Nanobody design against a bacterial sorting domain protein

The target is a bacterial secretion system C-terminal sorting domain-containing protein.

Target sequence: MEKIYDALLAGDPSDAVVASEYILGSAYPNPFNPETSLTLALPQTARADVIVYNAMGRQVAVLNQGILPAGQHNLVFNGSNLSSGVYFVTAQIAGQTSQVQKIVLMK

Starting nanobody, numbered sequentially along the chain: QVQLVETGGGSVQAGDSLTLSCAASERLSHFIILGWYRQVPGKEREPVAALFVALDDPNYADSVEGRFTISRDNAKNTMYLRMSSLKPEDTAVYYCAARRLGYPDRDFYYWGQGTQVTVSS

Here is the predicted structure of the unmutated complex.
């Protein structure tokens, strides 16, 4: 999984399992101020819960909660009302193991 | 129903170390965040440490940074808080906590019953 995920980030289409896997792309920009975007790729209609927490585990945003159709979805996180620091984007997609990425808000 | 049970509290002297344990009734990989909180009577419960399970990435409150370490043993479904260089202001009831993704569960965080830590000067 990690090698496939790294290959997708590197843009190697020969290793692309994207059509058969649910992927939350890396937030860009990162670090960000005050806004960053993530692409969620769904090969099939599925439930996707994408939630942002601060470093101490307090929920600060819900980027999606519920069913999304197949396709690519752009999720935007705006930290205008938050302090500079480390945040974590978590994703539970189609009941699979949670995906988590660290992002840095630099106001 | 997830159950979390803290053990390892007690009375110690300033400068001592103490390790708290928190046994979970299910695999730790079922959670996205594991954490420790503490509460002094008359005050709100405050976060002490959090571990984002998928990244194995611990984070600490400023007041304990460098002195406390959160860790886990997946085979035993147990998380730990190793507390070193303890100070009287660390005296509190310590609670373990775990978060799972899943709405509409209004009790999203699961909590232990707490264990007392008392640090004498």
């Amino acid at each position: 999984m990690e090698k496939i995920y790294d290959a997708l980030l590197a843009g190697d289409p020969s290793d692309a399992v994207v059509a058969s896997e649910y992927i939350l792309g890396s937030a860009y920009p990162n670090p960000f101020n005050p806004e960053t975007s993530l692409t969620l790729a769904l090969p099939q209609t599925a439930r996707a819960d994408v939630i942002v927490y601060n470093a101490m585990g307090r929920q600060v945003a819900v980027l999606n909660q519920g069913i999304l159709p197949a396709g690519q979805h752009n999720l935007v996180f705006n930290g205008s009302n938050l302090s500079s620091g480390v945040y974590f984007v978590t994703a539970q997609i189609a009941g699979q193991t949670s995906q988590v990425q660290k992002i840095v808000l630099m106001k | 129903q997830v159950q979390l049970v803290e053990t390892g509290g007690g009375s110690v002297q300033a400068g001592d170390s103490l390790t708290l344990s928190c046994a979970a009734s299910e695999r730790l990989s079922h959670f996205i965040i594991l954490g420790w909180y503490r509460q002094v009577p008359g005050k709100e419960r405050e976060p002490v440490a959090a571990l984002f399970v998928a990244l194995d990435d611990p984070n600490y409150a400023d007041s304990v940074e460098g002195r406390f370490t959160i860790s886990r043993d997946n085979a035993k479904n147990t998380m730990y808080l190793r507390m070193s260089s303890l100070k009287p202001e660390d005296t509190a009831v310590y609670y373990c906590a775990a978060r799972r993704l899943g709405y509409p569960d209004r009790d999203f965080y699961y909590w232990g019953q707490g264990t007392q830590v008392t640090v004498s000067s």

Every structure and every effect on binding described here comes from computation, not experiment.

1. Problem: What happens to predicted binding if we go with Ile32→Leu + Arg99→Leu in the starting nanobody, our first reference? Solution: It improves, and this candidate becomes the reference. Both positions keep touching target Tyr53, while Leu32, in the CDR1 loop, also reaches target Thr90. In CDR3, binder Tyr103 picks up contacts with target Arg47, Asp49 and Ala94. Uncharged leucines plausibly suit the aromatic ring of Tyr53, though neither replacement can be credited alone.

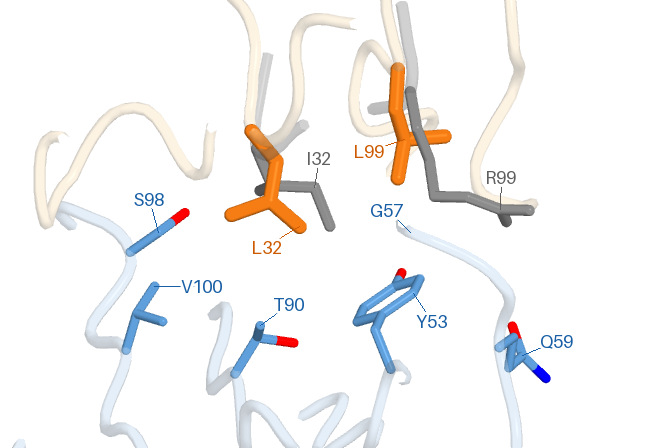
Ile32→Leu + Arg99→Leu, with old side chains in gray, new ones in orange, and target residues, including Tyr53 and Thr90, in blue. The close-ups each come from a single predicted structure, whose polar contacts are dashed; the text follows the consensus of the predictions, so the two can differ.

2. Problem: Is the Phe52→Trp + Asp105→Gly candidate predicted to bind more tightly than the reference? Solution: Yes, more tightly, so both replacements carry forward. In CDR2, Trp52 keeps phenylalanine's contacts with target Tyr53 and Phe88, extends to Thr90 and Val100, and hydrogen-bonds to the backbone of Ala55. Gly105 gives up only glancing contact with target Arg47 and Gln65. Tryptophan's larger ring and NH donor may explain the gain, despite a few contacts lost elsewhere.

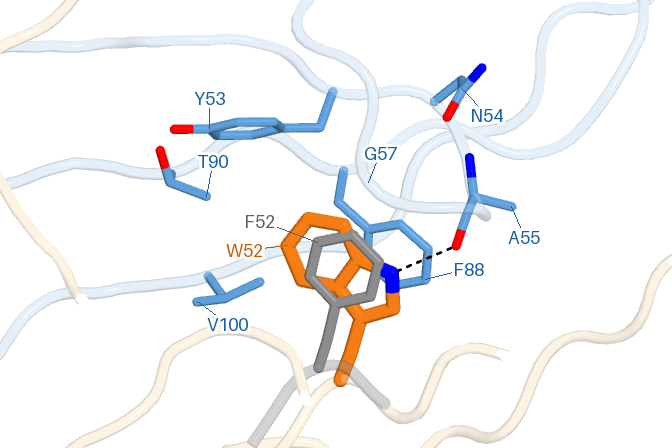
Phe52→Trp among target Tyr53, Ala55, Phe88, Thr90 and Val100.

3. Problem: Would Trp52→Ile + Gly105→Leu make a stronger or a weaker candidate? Solution: Much weaker, the prediction suggests, and the reference stays. No reliable bound arrangement emerges, so there are no new contacts to read. Isoleucine lacks both the broad ring and the side-chain donor of binder Trp52, a plausible cause, but replacing flexible Gly105 could also disturb CDR3.

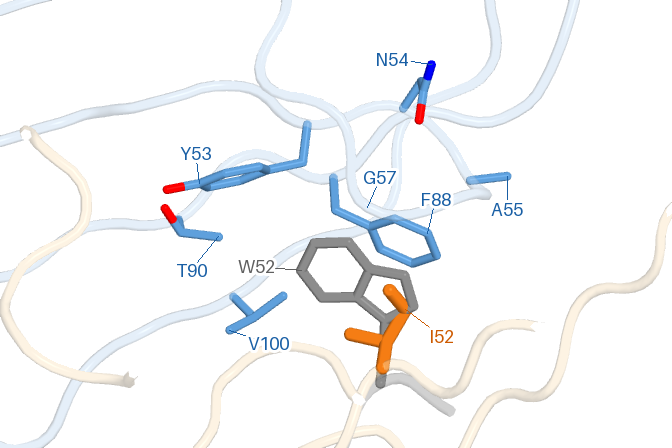
Trp52→Ile with target Tyr53, Ala55 and Phe88.

4. Problem: Is the predicted effect of Trp52→Phe + Asn59→Gln on affinity enhancing, neutral or detrimental? Solution: Detrimental, so neither is kept. Binder Gln59 lies against target Ala55 and Phe88, as asparagine does. Phe52 still meets target Tyr53 and Phe88 but loses Thr90, Val100 and the hydrogen bond to Ala55, which makes the smaller ring the likelier cause.

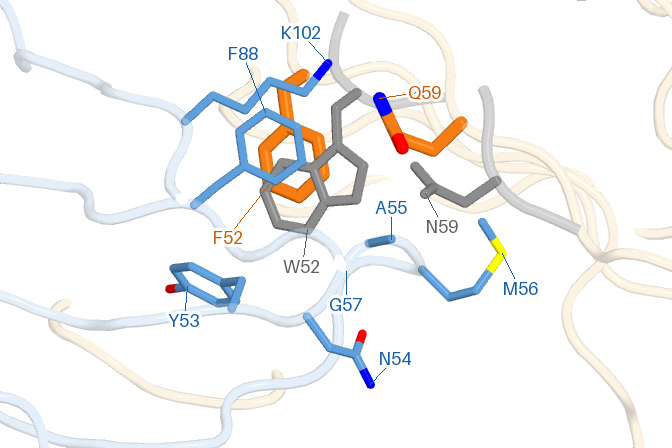
Trp52→Phe + Asn59→Gln near target Tyr53, Ala55 and Phe88.

5. Problem: Would Ile33→Asp + Leu55→Phe + Asp57→Thr leave the nanobody binding any differently from the reference? Solution: Yes, far more weakly by prediction, and it is set aside. The candidate cannot be placed on the target with confidence. In the reference, Ile33 touches target Gly57, Leu55 covers target Phe88 and Val100, and Asp57 forms a salt bridge with target Lys102. Removing that charge, adding one at position 33 or enlarging position 55 could each hurt.

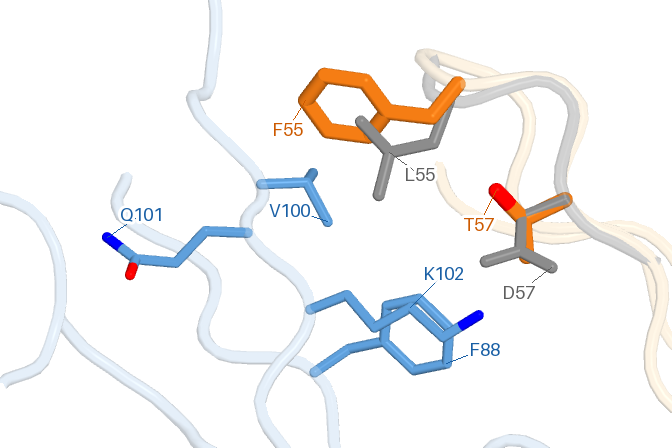
Leu55→Phe + Asp57→Thr laid onto the earlier design's pose, with target Phe88, Val100 and Lys102.

6. Problem: For Leu55→Phe + Pro104→Tyr, in which direction, if any, does predicted binding move? Solution: Sharply downward, leaving the reference in place. Phe55 keeps target Phe88 and Val100 and adds Gln101 and Lys102, while Tyr104 trades target Asp49 and Gln65 for Arg47. Meanwhile binder Leu32 leaves target Tyr53, and binder Asp57 leaves target Phe88. The bulkier rings may buy peripheral contacts at the expense of central ones.

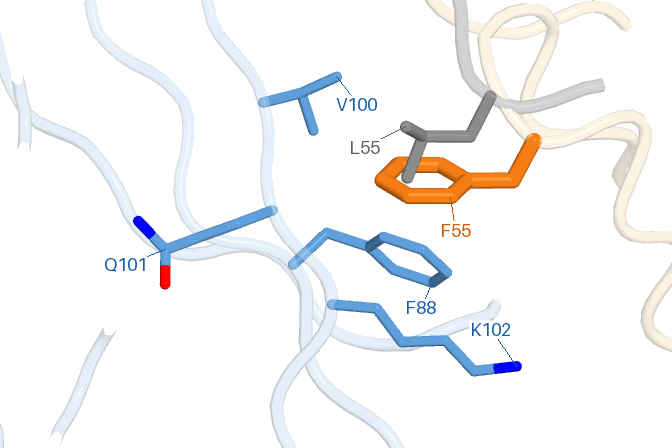
Leu55→Phe beside target Phe88, Val100, Gln101 and Lys102.

7. Problem: What happens to modelled binding with Ile33→Gln + Pro104→Thr + Tyr109→Glu? Solution: It gets much weaker, and the candidate is dropped. Gln33 and Thr104 only graze the target, where isoleucine rests on its Gly57 and proline on its Asp49 and Gln65. Glu109 loses tyrosine's hydrogen bond to the target Gly57 backbone, and binder Asp107 loses its bond to target Tyr53. With so much loosening at once, no single replacement can be blamed.

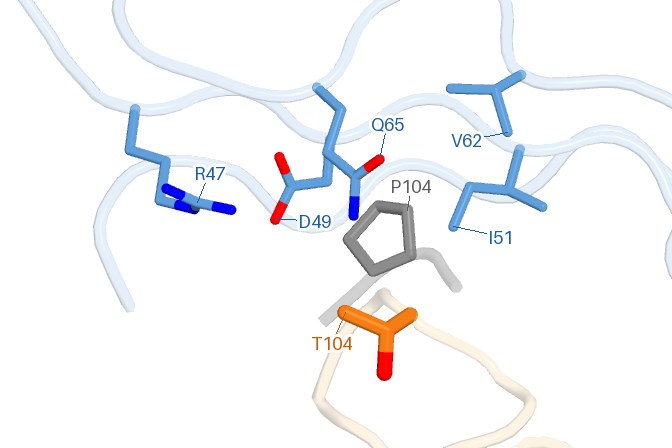
Pro104→Thr with target Asp49, Ile51 and Gln65.

8. Problem: Is Asn59→Asp + Tyr109→Phe expected to bind more tightly than the reference? Solution: No, it is predicted to bind far less tightly and is not kept. Its placement on the target is uncertain. Aspartate would put a charge where binder Asn59 meets nonpolar target Ala55 and Phe88, which may be costly because charged groups resist shedding water. Phe109 also lacks tyrosine's hydrogen-bonding hydroxyl.

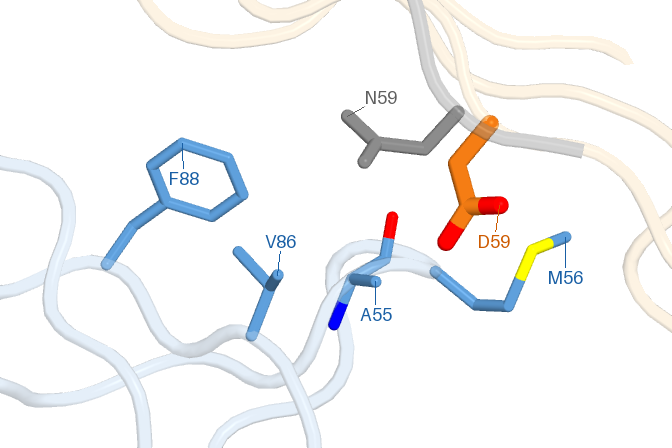
Asn59→Asp with target Ala55, Met56, Val86 and Phe88.

9. Problem: Would Trp52→Met + Asn59→Phe be a stronger or a weaker candidate? Solution: Far weaker, as computed, so the reference stands. No trustworthy complex is obtained. Methionine is hydrophobic but cannot reproduce tryptophan's flat face or its bond to target Ala55, and Phe59 might crowd target Phe88. Hydrophobicity alone seems insufficient for this patch.

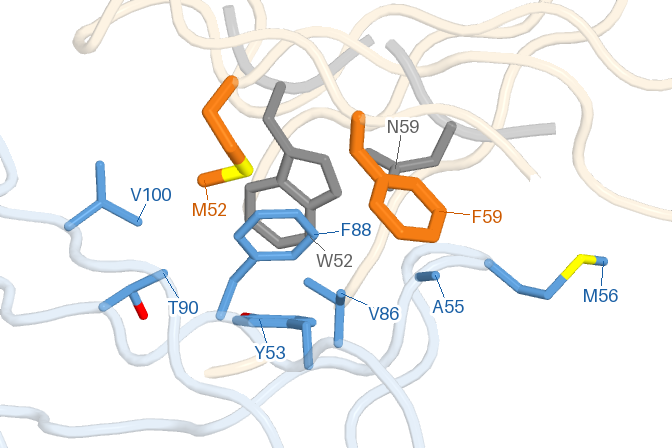
Trp52→Met + Asn59→Phe with target Tyr53, Ala55, Val86 and Phe88.

10. Problem: How should we classify Tyr103→Phe + Pro104→Val for predicted affinity: enhancing, neutral or detrimental? Solution: Roughly neutral, and the reference is retained. Tyr103 has no stable target contact in the current reference, whereas Phe103 settles against target Arg47, Ile93 and Ala94. Val104 only brushes target Asp49, giving up proline's packing there and on Gln65. The gain and loss may cancel, or these contacts may matter little.

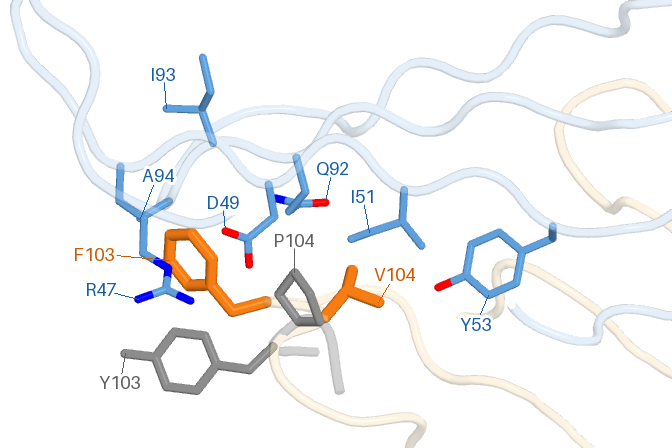
Tyr103→Phe + Pro104→Val near target Arg47, Asp49, Ile93 and Ala94.

11. Problem: Would Trp52→Leu + Pro104→Arg bind any differently from the reference? Solution: Yes, much more weakly in the prediction, and both are discarded. Without a dependable structure, we can only reason from chemistry. Leucine probably cannot span target Tyr53, Phe88, Thr90 and Val100 as tryptophan does, and arginine removes proline's restraint on CDR3 while bringing positive charge toward target Arg47.

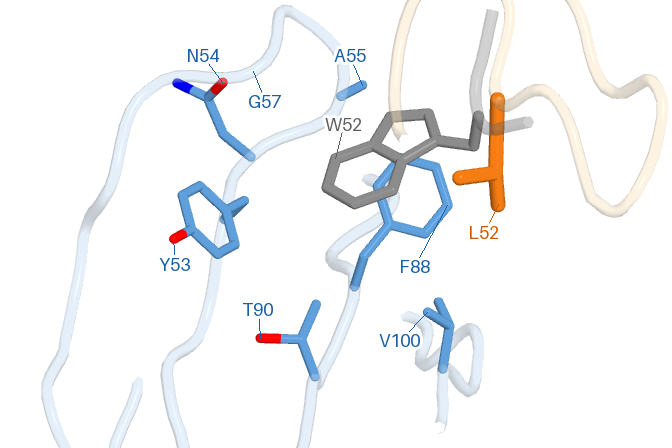
Trp52→Leu with target Tyr53, Phe88, Thr90 and Val100.

12. Problem: Which way, if at all, does computed binding shift with Ile33→Leu + Trp52→Leu? Solution: Steeply downward, so nothing carries forward. Again the bound position is unresolved. Leu52 now accompanies a much milder change, an isomer of the isoleucine that touches target Gly57, and the outcome is similar. That strengthens the suspicion that losing binder Trp52 is the main cost.

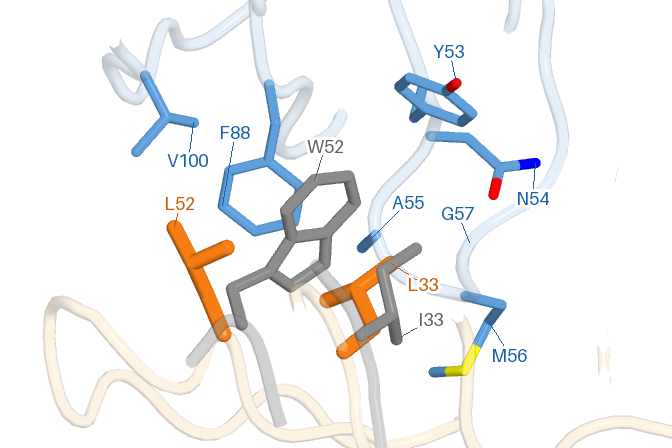
Ile33→Leu + Trp52→Leu with target Tyr53, Gly57 and Phe88.

13. Problem: What happens to predicted binding if we choose Leu32→Glu + Leu55→Gln? Solution: It gets weaker, and the reference keeps both leucines. Glu32 exchanges packing against target Tyr53 and Thr90 for a hydrogen bond to Ser98, and binder Ile33 slips off target Gly57. Gln55 still touches target Phe88 and Val100, but a polar amide is probably a poorer partner for those nonpolar side chains.

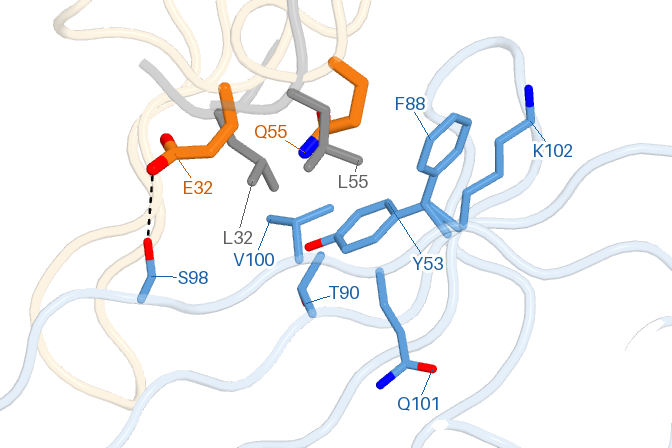
Leu32→Glu + Leu55→Gln among target Tyr53, Phe88, Ser98 and Val100.

14. Problem: Does Asp57→Trp + Leu99→Val + Leu101→Tyr bind more tightly than the reference in the model? Solution: No, its modelled binding is far weaker, and it is passed over. Trp57 lies against target Phe88 and Lys102 but cannot form aspartate's salt bridge. The shorter Val99 no longer reaches target Tyr53, which also loses its hydrogen bond to binder Asp107. Firmer contact from Tyr101 to target Gln92 and Ser98, and a new bond from binder Asn59 to target Ala55, apparently do not compensate.

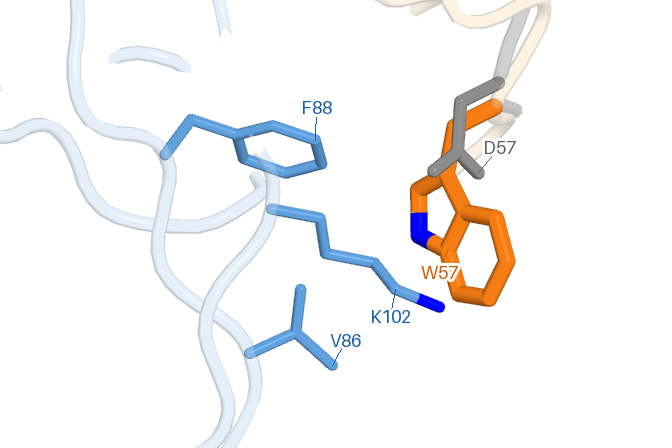
Asp57→Trp beside target Val86, Phe88 and Lys102.

15. Problem: Is Leu32→Phe + Asp57→Ser + Asp107→Thr a stronger or a weaker candidate? Solution: Weaker, it seems from the prediction, so the reference holds. Phe32 keeps target Tyr53 but loses Thr90. Ser57 stays on target Phe88 without the salt bridge to Lys102, and Thr107 lets go of target Tyr53. Binder Ile33, Leu99 and Tyr109 also lose contacts, suggesting that the disturbance spreads beyond the replaced residues.

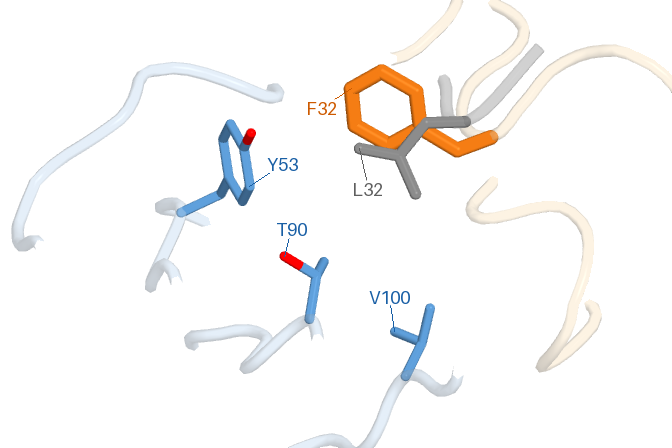
Leu32→Phe with target Tyr53, Thr90 and Val100.

16. Problem: Is Asp57→Glu + Asn59→Val + Pro104→Arg enhancing, neutral or detrimental for computed affinity? Solution: Strongly detrimental, and none is adopted. Glu57 preserves the salt bridge to target Lys102, and Val59 keeps target Ala55 and Phe88 while adding Met56. Arg104 leaves target Asp49 and Gln65 for Arg47, gaining a backbone hydrogen bond but placing like charges together. Repulsion may contribute, though the contacts do not fully explain so large a drop.

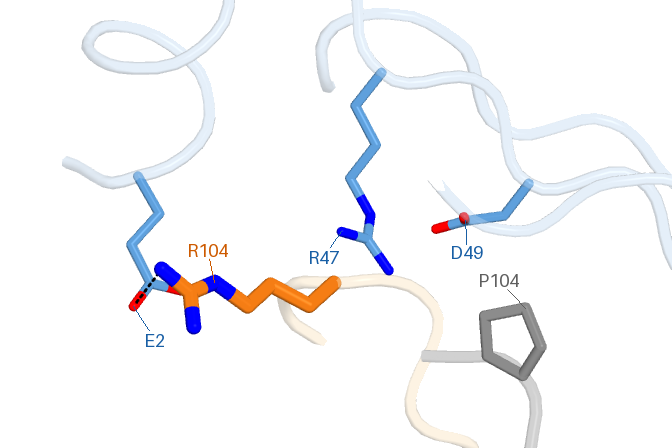
Pro104→Arg near target Glu2, Arg47 and Asp49, with the old binder laid onto the new pose.

17. Problem: Would Trp52→Phe + Leu99→Arg + Tyr103→Ser change how the nanobody binds? Solution: Yes, it is predicted to bind more weakly than the reference, which remains. Arg99 touches target Tyr53 as leucine does, and position 103 has no lasting contact either way. Phe52 gains target Gly57 but again loses Thr90, Val100 and the Ala55 hydrogen bond. As in candidate 4, phenylalanine seems only a partial substitute for tryptophan.

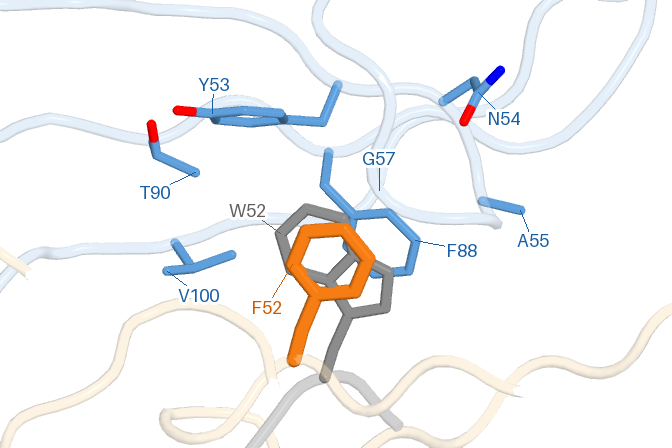
Trp52→Phe among target Tyr53, Ala55, Gly57 and Phe88.

18. Problem: For Ile33→Val + Leu101→Pro + Tyr109→Glu, what is the direction of any change in predicted binding? Solution: Upward, and this candidate becomes the reference. Val33 only skims target Gly57 and Glu109 loses the hydrogen bond to it, but Pro101 rests on target Ser98, which leucine merely grazes. Binder Arg106 gains a backbone-to-backbone hydrogen bond with target Gln59, and binder Asp107 exchanges its bond to target Tyr53 for a salt bridge with Arg58. Binder Asp57 also packs against target Lys102. Proline may reshape CDR3, although its effect is not isolated. Glu109 also appears in candidate 7, so the accompanying replacements evidently matter.

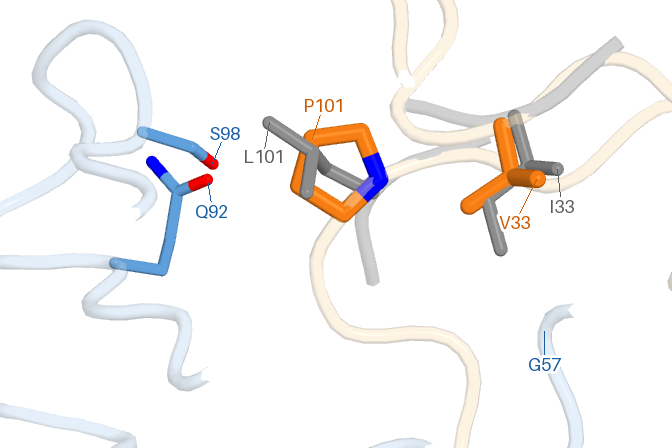
Ile33→Val + Leu101→Pro with target Gly57, Gln92 and Ser98.

Candidate 18 is the best overall, with predicted binding far better than that of the starting nanobody. It carries Ile32→Leu + Ile33→Val + Phe52→Trp + Arg99→Leu + Leu101→Pro + Asp105→Gly + Tyr109→Glu, and its interface is modelled with confidence.

Final sequence: QVQLVETGGGSVQAGDSLTLSCAASERLSHFLVLGWYRQVPGKEREPVAALWVALDDPNYADSVEGRFTISRDNAKNTMYLRMSSLKPEDTAVYYCAALRPGYPGRDFEYWGQGTQVTVSS

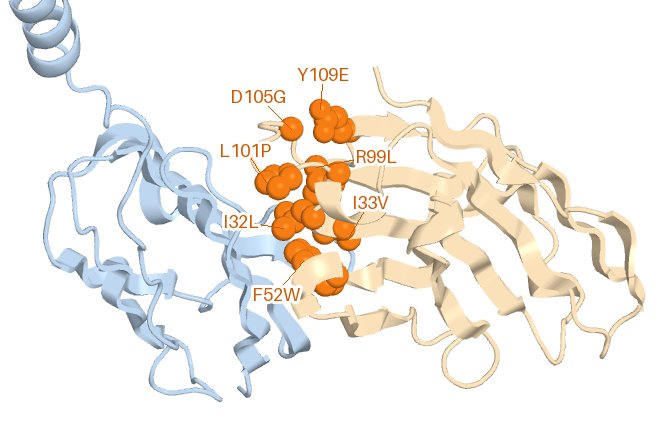
The whole final complex, with the target in pale blue, the binder in pale orange and side chains that differ from the start as orange spheres.

What does this target want from a binder? The predictions favor close coverage of its strand surface around Tyr53, Phe88, Thr90 and Val100. At binder position 52 they favor tryptophan, which combines a broad ring with a hydrogen bond to the target Ala55 backbone. Around it they favor leucines at 32, 55 and 99, a small neutral asparagine at 59, and aspartate at 57 to pair with target Lys102. Along the target's neighboring loop, binder Pro47, Ala50 and Phe108 supply nonpolar packing against Met56. With proline at 101, binder Arg106 and Asp107 engage target Gln59 and Arg58.

Because every candidate combines replacements, the things to avoid are inferences. The predictions disfavor smaller side chains at binder position 52, especially nonaromatic ones, as well as losing the negative charge at 57, putting polar or aromatic residues at 32 and 55, and placing arginine or tyrosine at 104. They do not favor extra contacts at the rim when these come at the cost of packing on target Tyr53 and Phe88.